Mutating a nanobody against the ClpS adapter protein

The starting design is a 124-residue nanobody modelled with its CDR2 and CDR3 against two helices and a loop of ClpS, the ATP-dependent Clp protease adapter from an unclassified Planctomycetota organism. All structures and binding effects here are model predictions, not experimental findings.

Target sequence: MPGTIVLDEPETVDEERLAPLWKVICHDDPITTMEFVVDMLTKIFRQPMPRAMELMLRVHMQGSAVIGLWPESVARKKVNRAHAMARAQLFPLTLSLEKDE

Starting nanobody: QVQLQESGGGLVQAGGSLRLSCAASGRTSSTYTMGWFRQAPGKEREFVAAISLSLGFTYDADSVKGRFAISRDNAKNTVYLQMNSLKPEDTAVYYCAASTSGRFGFRAEEYDYWGQGTQVTVSS

The two are predicted to dock like this:
Amino acid sequence: MPGTIVLDEPETVDEERLAPLWKVICHDDPITTMEFVVDMLTKIFRQPMPRAMELMLRVHMQGSAVIGLWPESVARKKVNRAHAMARAQLFPLTLSLEKDE
Amino acid sequence: QVQLQESGGGLVQAGGSLRLSCAASGRTSSTYTMGWFRQAPGKEREFVAAISLSLGFTYDADSVKGRFAISRDNAKNTVYLQMNSLKPEDTAVYYCAASTSGRFGFRAEEYDYWGQGTQVTVSS
Repeated sequence: MPGTIVLDEPETVDEERLAPLWKVICHDDPITTMEFVVDMLTKIFRQPMPRAMELMLRVHMQGSAVIGLWPESVARKKVNRAHAMARAQLFPLTLSLEKDE
Repeated sequence: QVQLQESGGGLVQAGGSLRLSCAASGRTSSTYTMGWFRQAPGKEREFVAAISLSLGFTYDADSVKGRFAISRDNAKNTVYLQMNSLKPEDTAVYYCAASTSGRFGFRAEEYDYWGQGTQVTVSS
């Protein structure tokens, strides 16, 4: 499955490789269910089921986990979608962004 | 209320195998996680393994990884702990536990219902 939408600028072949990447971090909370976290990771962050389960477990055991790295604009869109999905089910799940450096 | 009944414990020689069973009855529809803990004399209960009944995901403690395997029957009313390559340090009372939380639990305080325990003794 293609995981990244390429920008519509044919002359900037390596633009995504040069842009700073941002970590998307998922945080634990006492309300959000494991099923929701796995569902969110597969649907929004396109994580395969084994990886989504591993990340969910890491969030629970360590308090948080890095889901992956994306350019800032892509990361913000994914985080906003994840928050909207969570809030629609009244879950307080919180994701944050941190520049990868 | 959920009632849990363990079976399958006993005396076994080091290197041997045992299979523990835990049958759940009562209001089992609200049970999301089942797990196994163990307690040696004078020690706190130690997490062994757990299974999500909704996802089928399992997790084993490092001390038993590769030797023990948790599983469930098709009806989700019985979980099993297959214990292979047993060592004297595996000697303990083994407890089945069930949680009504939608979270995957690793700590005893995250489990709402407990069985009476079954003794496993591994001799050299």

Numbering is sequential along each chain, with no antibody scheme. CDR2 lies against the target's helical residues M34, E35, M53, L57 and M61. CDR3 shares much of that surface and also reaches the target's H60 and its D28 to P30 loop. Mutations always refer to the nanobody, and the parent is the best design so far.

The first mutant is S54Y+Y59H, both in CDR2. S54 hydrogen-bonds to the target's E35, and Y59 rests on the target's L57 and M61. This pair presumably makes a binder inferior to the parent. No reliable pose emerges, so the effect can't be traced to either mutation.

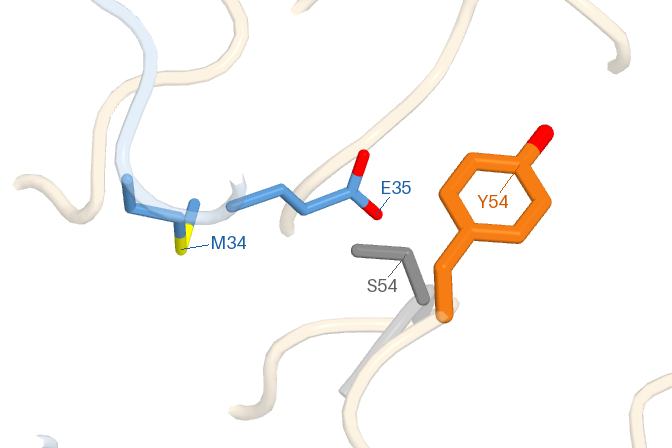
S54Y near the target's M34 and E35, with the old side chain gray, the new one orange and target residues blue. These views use one predicted model apiece and draw its polar contacts as dashes; the discussion ignores those that don't recur across predictions.

F57L+G105A changes a CDR2 ring lying on the target's M53 and L57, and a CDR3 glycine grazing the target's H60. Predicted binding improves, and this becomes the parent. The leucine keeps the ring's partners, while the alanine makes no consistent contact. A better hydrophobic fit or a stiffer CDR3 could be responsible, but the two can't be separated.

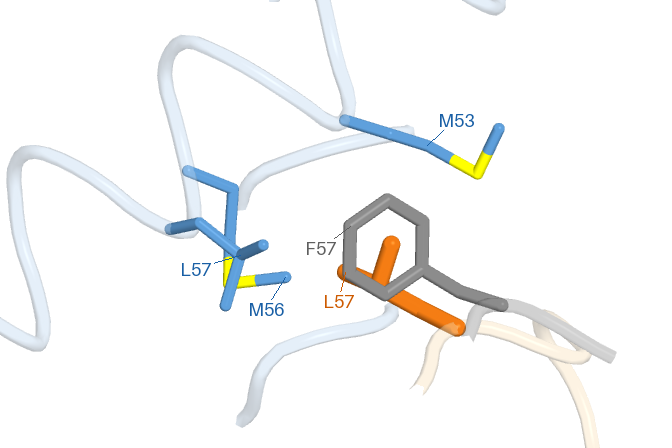
F57L beside the target's M53, M56 and L57.

F106Y adds a hydroxyl to a CDR3 ring that sits against the target's H60 and M61. The modelled complex appears more stable than the parent's, so the tyrosine is kept. It packs on the target's M61 and hydrogen-bonds to that residue's backbone. The nanobody's F104 also reaches M61, though its R103 loses a bond to the target's D29 backbone. The hydroxyl probably helps by adding a polar contact while keeping the ring.

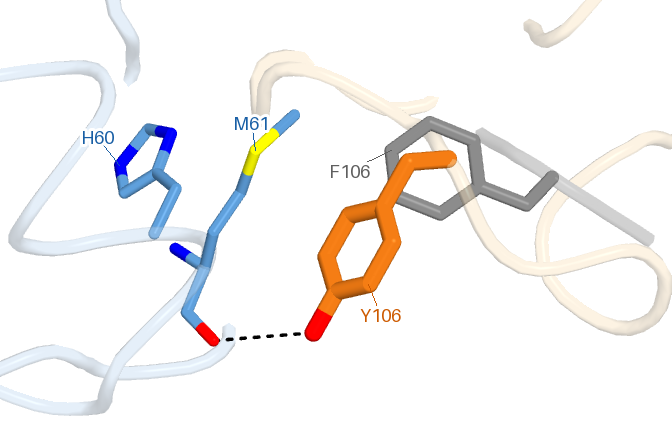
F106Y with the target's H60 and M61.

Y32W enlarges a CDR1 residue that only brushes the target's M34 and E35. The mutation is predicted to preserve binding, and the parent stays. Tryptophan just skims M34, so the position is probably too peripheral for a larger ring to matter.

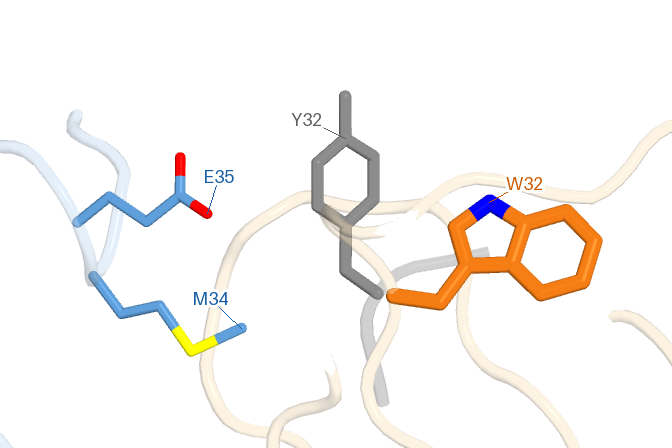
Y32W near the target's M34 and E35.

S54Y now comes alone, replacing the serine bonded to the target's E35. The bottom line is poorer predicted binding. Tyrosine loses the hydrogen bond and hardly reaches E35, likely because its hydroxyl sits too far from the backbone to do serine's job.

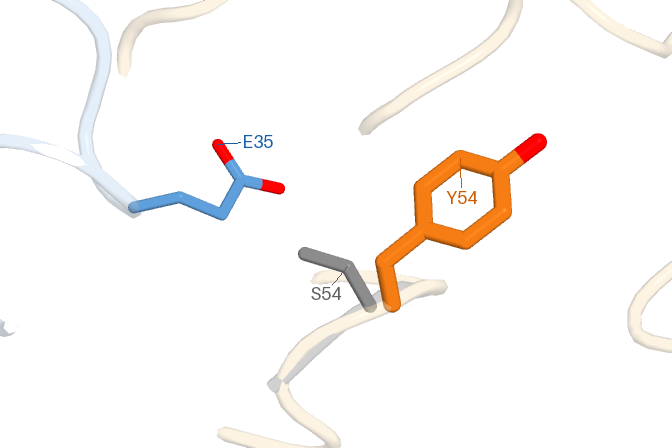
S54Y and the target's E35.

Y59I+Y106V replaces two rings that touch the target's M61, with Y59 also covering the target's L57. The result is presumably an inferior binder. Isoleucine holds only L57, valine merely grazes the target's H60, and the nanobody's F104 leaves M61 too. New contacts from its R103 to the target's D29 and I31 apparently don't make up for uncovering that methionine.

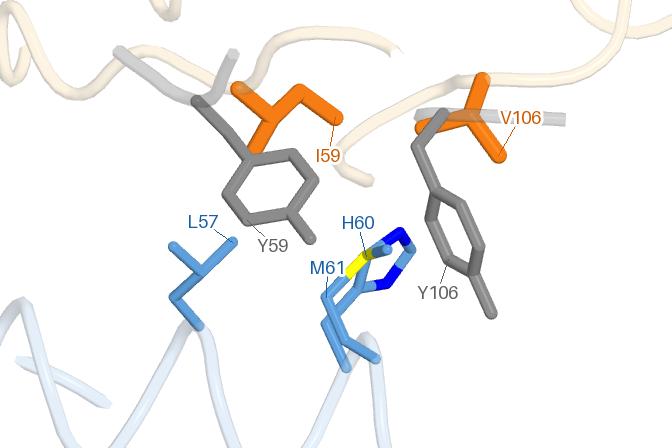
Y59I+Y106V with the target's L57, H60 and M61.

In S52A+R103N, the CDR2 serine rests on the target's M34, while the CDR3 arginine forms a salt bridge with the target's D28 and touches its P30 and H60. Predicted binding suffers. Alanine still meets M34, and asparagine hydrogen-bonds to D28 and H60, but the salt bridge is gone. The lost charge is a plausible cause, though S52A may contribute.

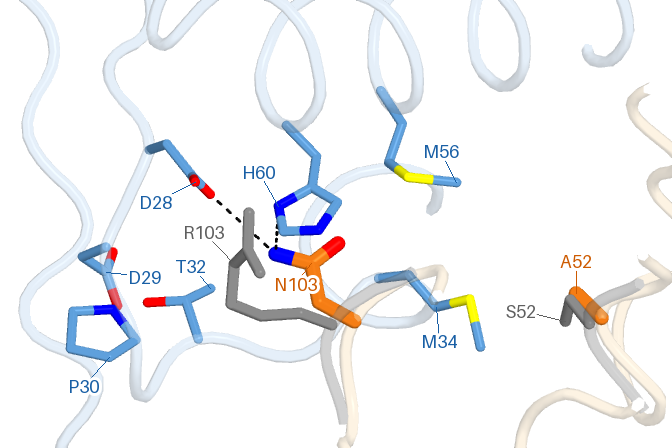
S52A+R103N among the target's D28, P30, M34 and H60.

G102I puts a side chain on the CDR3 glycine whose backbone hydrogen-bonds to the backbone of the target's M34. The computed complex appears far less stable than the parent's. No trustworthy pose is found. Such a close backbone approach probably leaves little room for a bulky, branched residue.

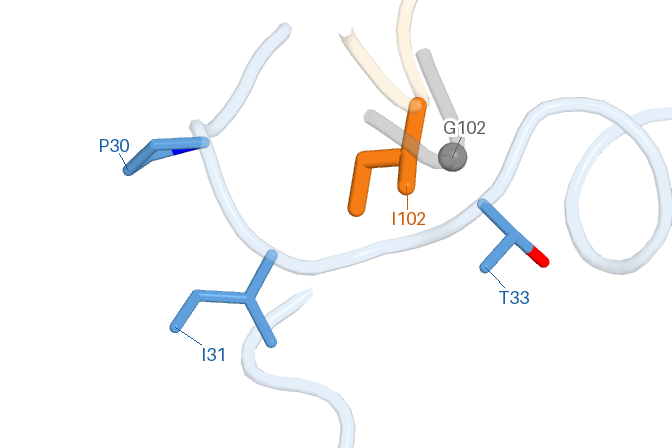
G102I near the target's P30, I31 and T33.

T58L alters a CDR2 residue in faint contact with the target's L57. It is predicted to loosen binding. The leucine has no lasting contact, and in CDR3, Y106 loses its bond to the target's M61 while R103 regains one to the target's D29. These shifts don't clearly explain the result.

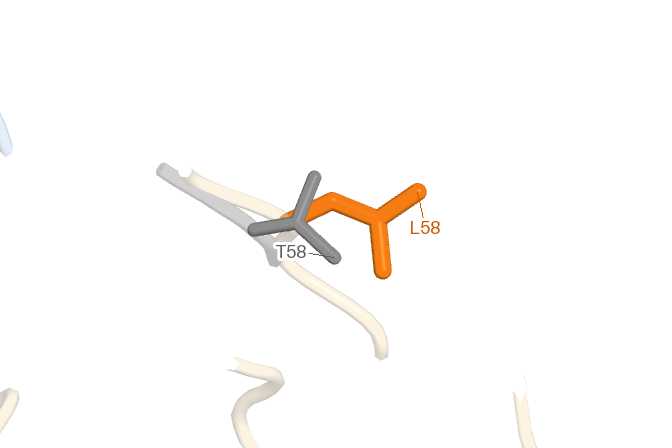
T58L, with no target residue close enough to be drawn.

Y32F+G102T combines the tyrosine skimming the target's M34 and E35 with the glycine bonded to M34. The predicted upshot is poorer binding. Phenylalanine still brushes M34, and threonine keeps the backbone bond while adding contact with the target's T33. The contacts give no obvious reason for the drop.

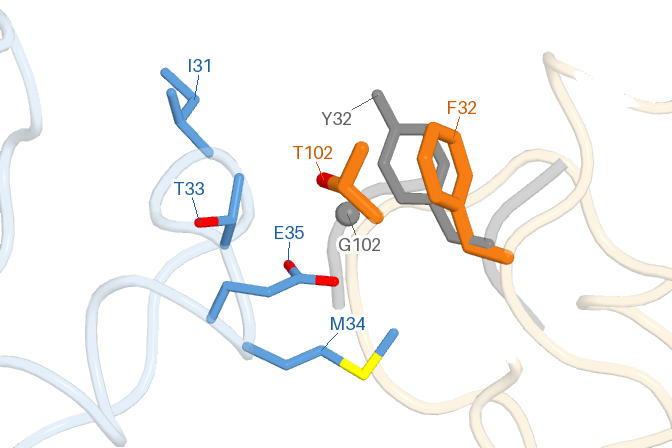
Y32F+G102T with the target's I31, T33, M34 and E35.

Y59R+G102R puts arginine in place of both the ring on the target's L57 and M61 and that same glycine. This presumably makes the binder inferior to the parent. R59 keeps the ring's partners, and R102 holds the backbone bond and touches the target's T33. However, the nanobody's F104 loses the target's M61, and Y106 loses its hydrogen bond there. Either arginine could be the disturbance.

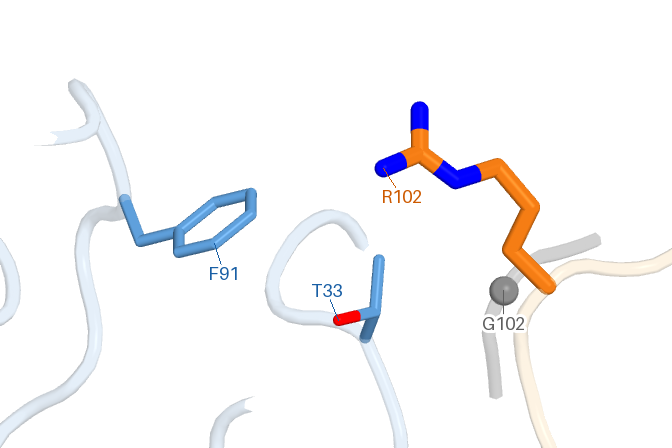
G102R beside the target's T33 and F91.

G102T by itself changes only the glycine paired with the target's M34. Binding suffers in the prediction. The backbone bond again survives and the threonine leans on the target's T33, so an extra contact needn't be a gain. The loop may need a conformation or a closeness that glycine allows most easily.

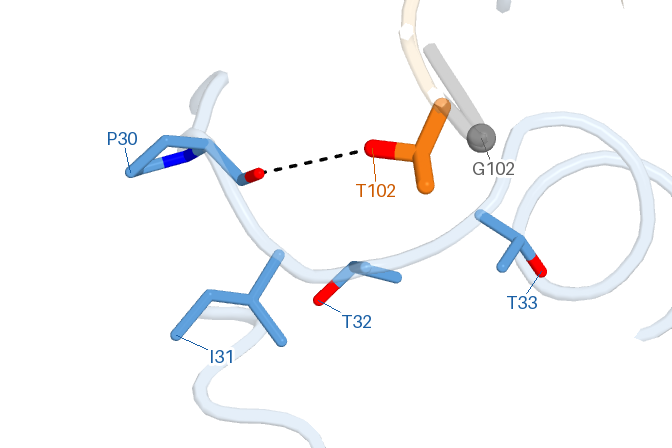
G102T next to the target's P30, I31, T32 and T33.

S52G+G102N changes two residues that meet the target's M34, one by packing and one through its backbone. The modelled complex appears much less stable, and the nanobody docks differently. G52 only grazes the target's E35, while N102 bonds to the M34 backbone without the original backbone pairing. Disturbing both contacts likely unseats the binder.

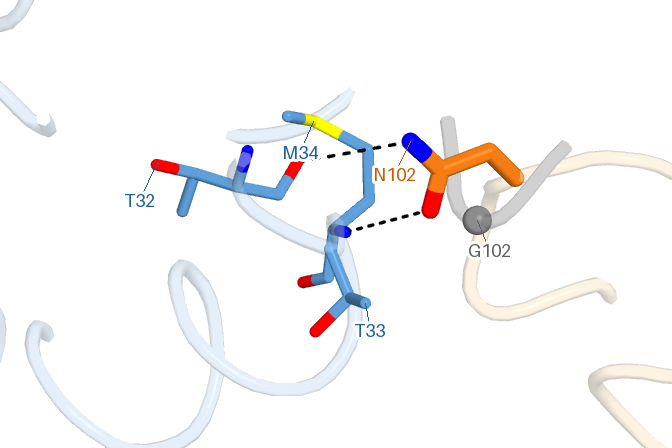
G102N with the target's T32, T33 and M34.

R103K swaps the arginine that pairs with the target's D28 and touches its P30 and H60. The mutation is predicted to tighten binding and joins the parent. Lysine keeps the salt bridge and the packing on H60, and hydrogen-bonds to the backbone of the target's D29 and T32. Its compact charged tip probably suits this loop's carbonyls better. The nanobody's Y106 loses its bond to the target's M61, so that bond seems dispensable.

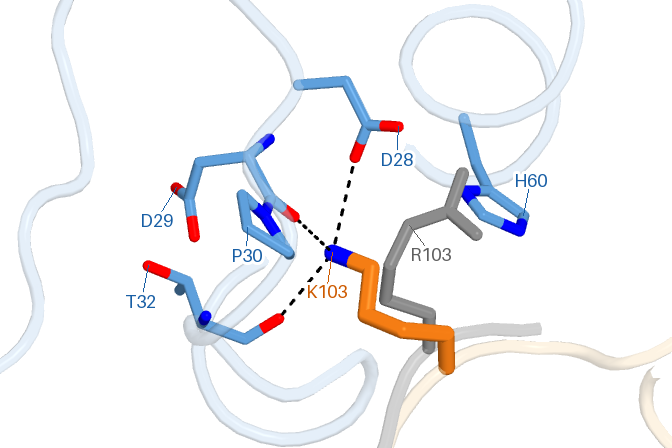
R103K with the target's D28, D29, P30, T32 and H60.

L57I changes the nanobody's leucine that lies on the target's M53 and L57. The bottom line is weaker predicted binding. Isoleucine touches both, but the nanobody's Y59 comes off the target's L57. Branching next to the backbone may disturb the neighbouring packing.

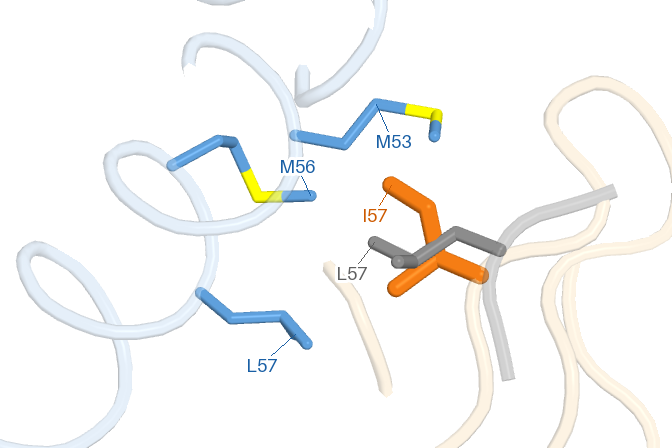
L57I against the target's M53, M56 and L57.

Y59I alone replaces the ring spanning the target's L57 and M61. It presumably makes a far inferior binder. Isoleucine reaches only L57, the nanobody's F104 trades the target's M61 for H60, and its S52 leaves the target's M34. The tyrosine seems to support packing across both loops. The drop is larger than with Y59I+Y106V on an earlier parent, so that pair doesn't show what Y106V does.

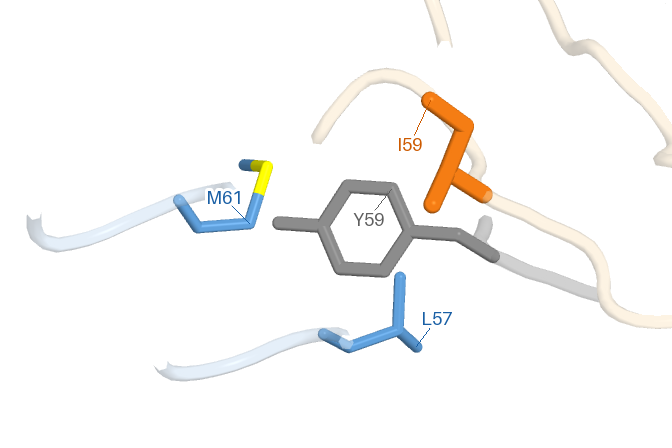
Y59I with the target's L57 and M61.

L57Y puts a ring in place of the nanobody's leucine on the target's M53 and L57. Predicted binding improves, and the mutation is kept. Tyrosine retains both partners. The nanobody's F104 gains the target's M56 while giving up M61 and a backbone bond to H60, and its E110 now hydrogen-bonds to H60. The broad ring may cover the helix better and let CDR3 resettle.

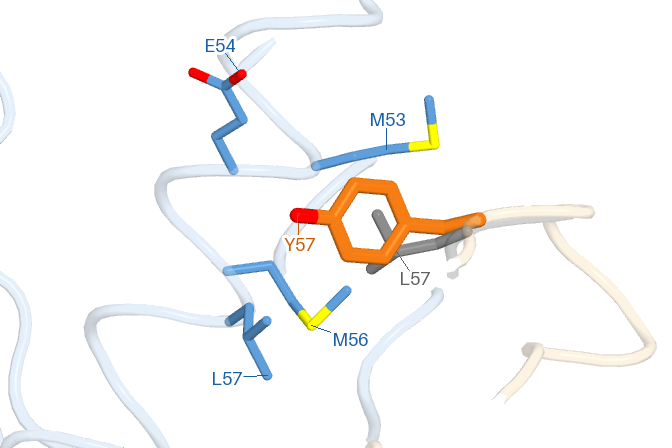
L57Y against the target's M53, E54, M56 and L57.

That mutant is the best overall. It carries F57Y+R103K+G105A+F106Y relative to the start and is predicted to bind far better, with a confidently modelled interface.

Final nanobody: QVQLQESGGGLVQAGGSLRLSCAASGRTSSTYTMGWFRQAPGKEREFVAAISLSLGYTYDADSVKGRFAISRDNAKNTVYLQMNSLKPEDTAVYYCAASTSGKFAYRAEEYDYWGQGTQVTVSS

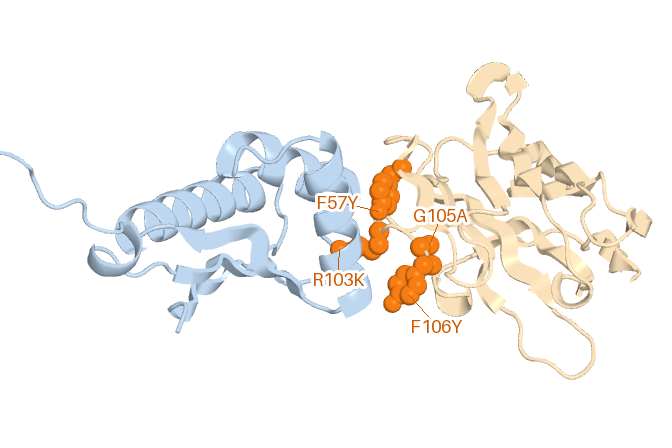
The whole final complex, with the target pale blue, the nanobody pale orange and side chains that differ from the start as orange spheres.

For this target, the predictions favor hydrophobic cover over its M34, M53, M56, L57 and M61, supplied by the nanobody's L55, Y57, Y59, F104 and Y106. Tyrosine does best among the residues compared at 59, and beats leucine at 57. Around that patch, they favor a small hydroxyl at nanobody position 54 for the target's E35, glycine at 102 for backbone pairing with the target's M34, and lysine at 103 for the target's D28 and nearby carbonyls. The nanobody's E110 adds a polar partner for the target's H60.

On the nanobody, the predictions argue against any of the side chains tried at 102, a large ring at 54, isoleucine at 57 or 59, and leucine at 58. Removing the charge at 103 also looks unfavorable, though it was only tried alongside another mutation.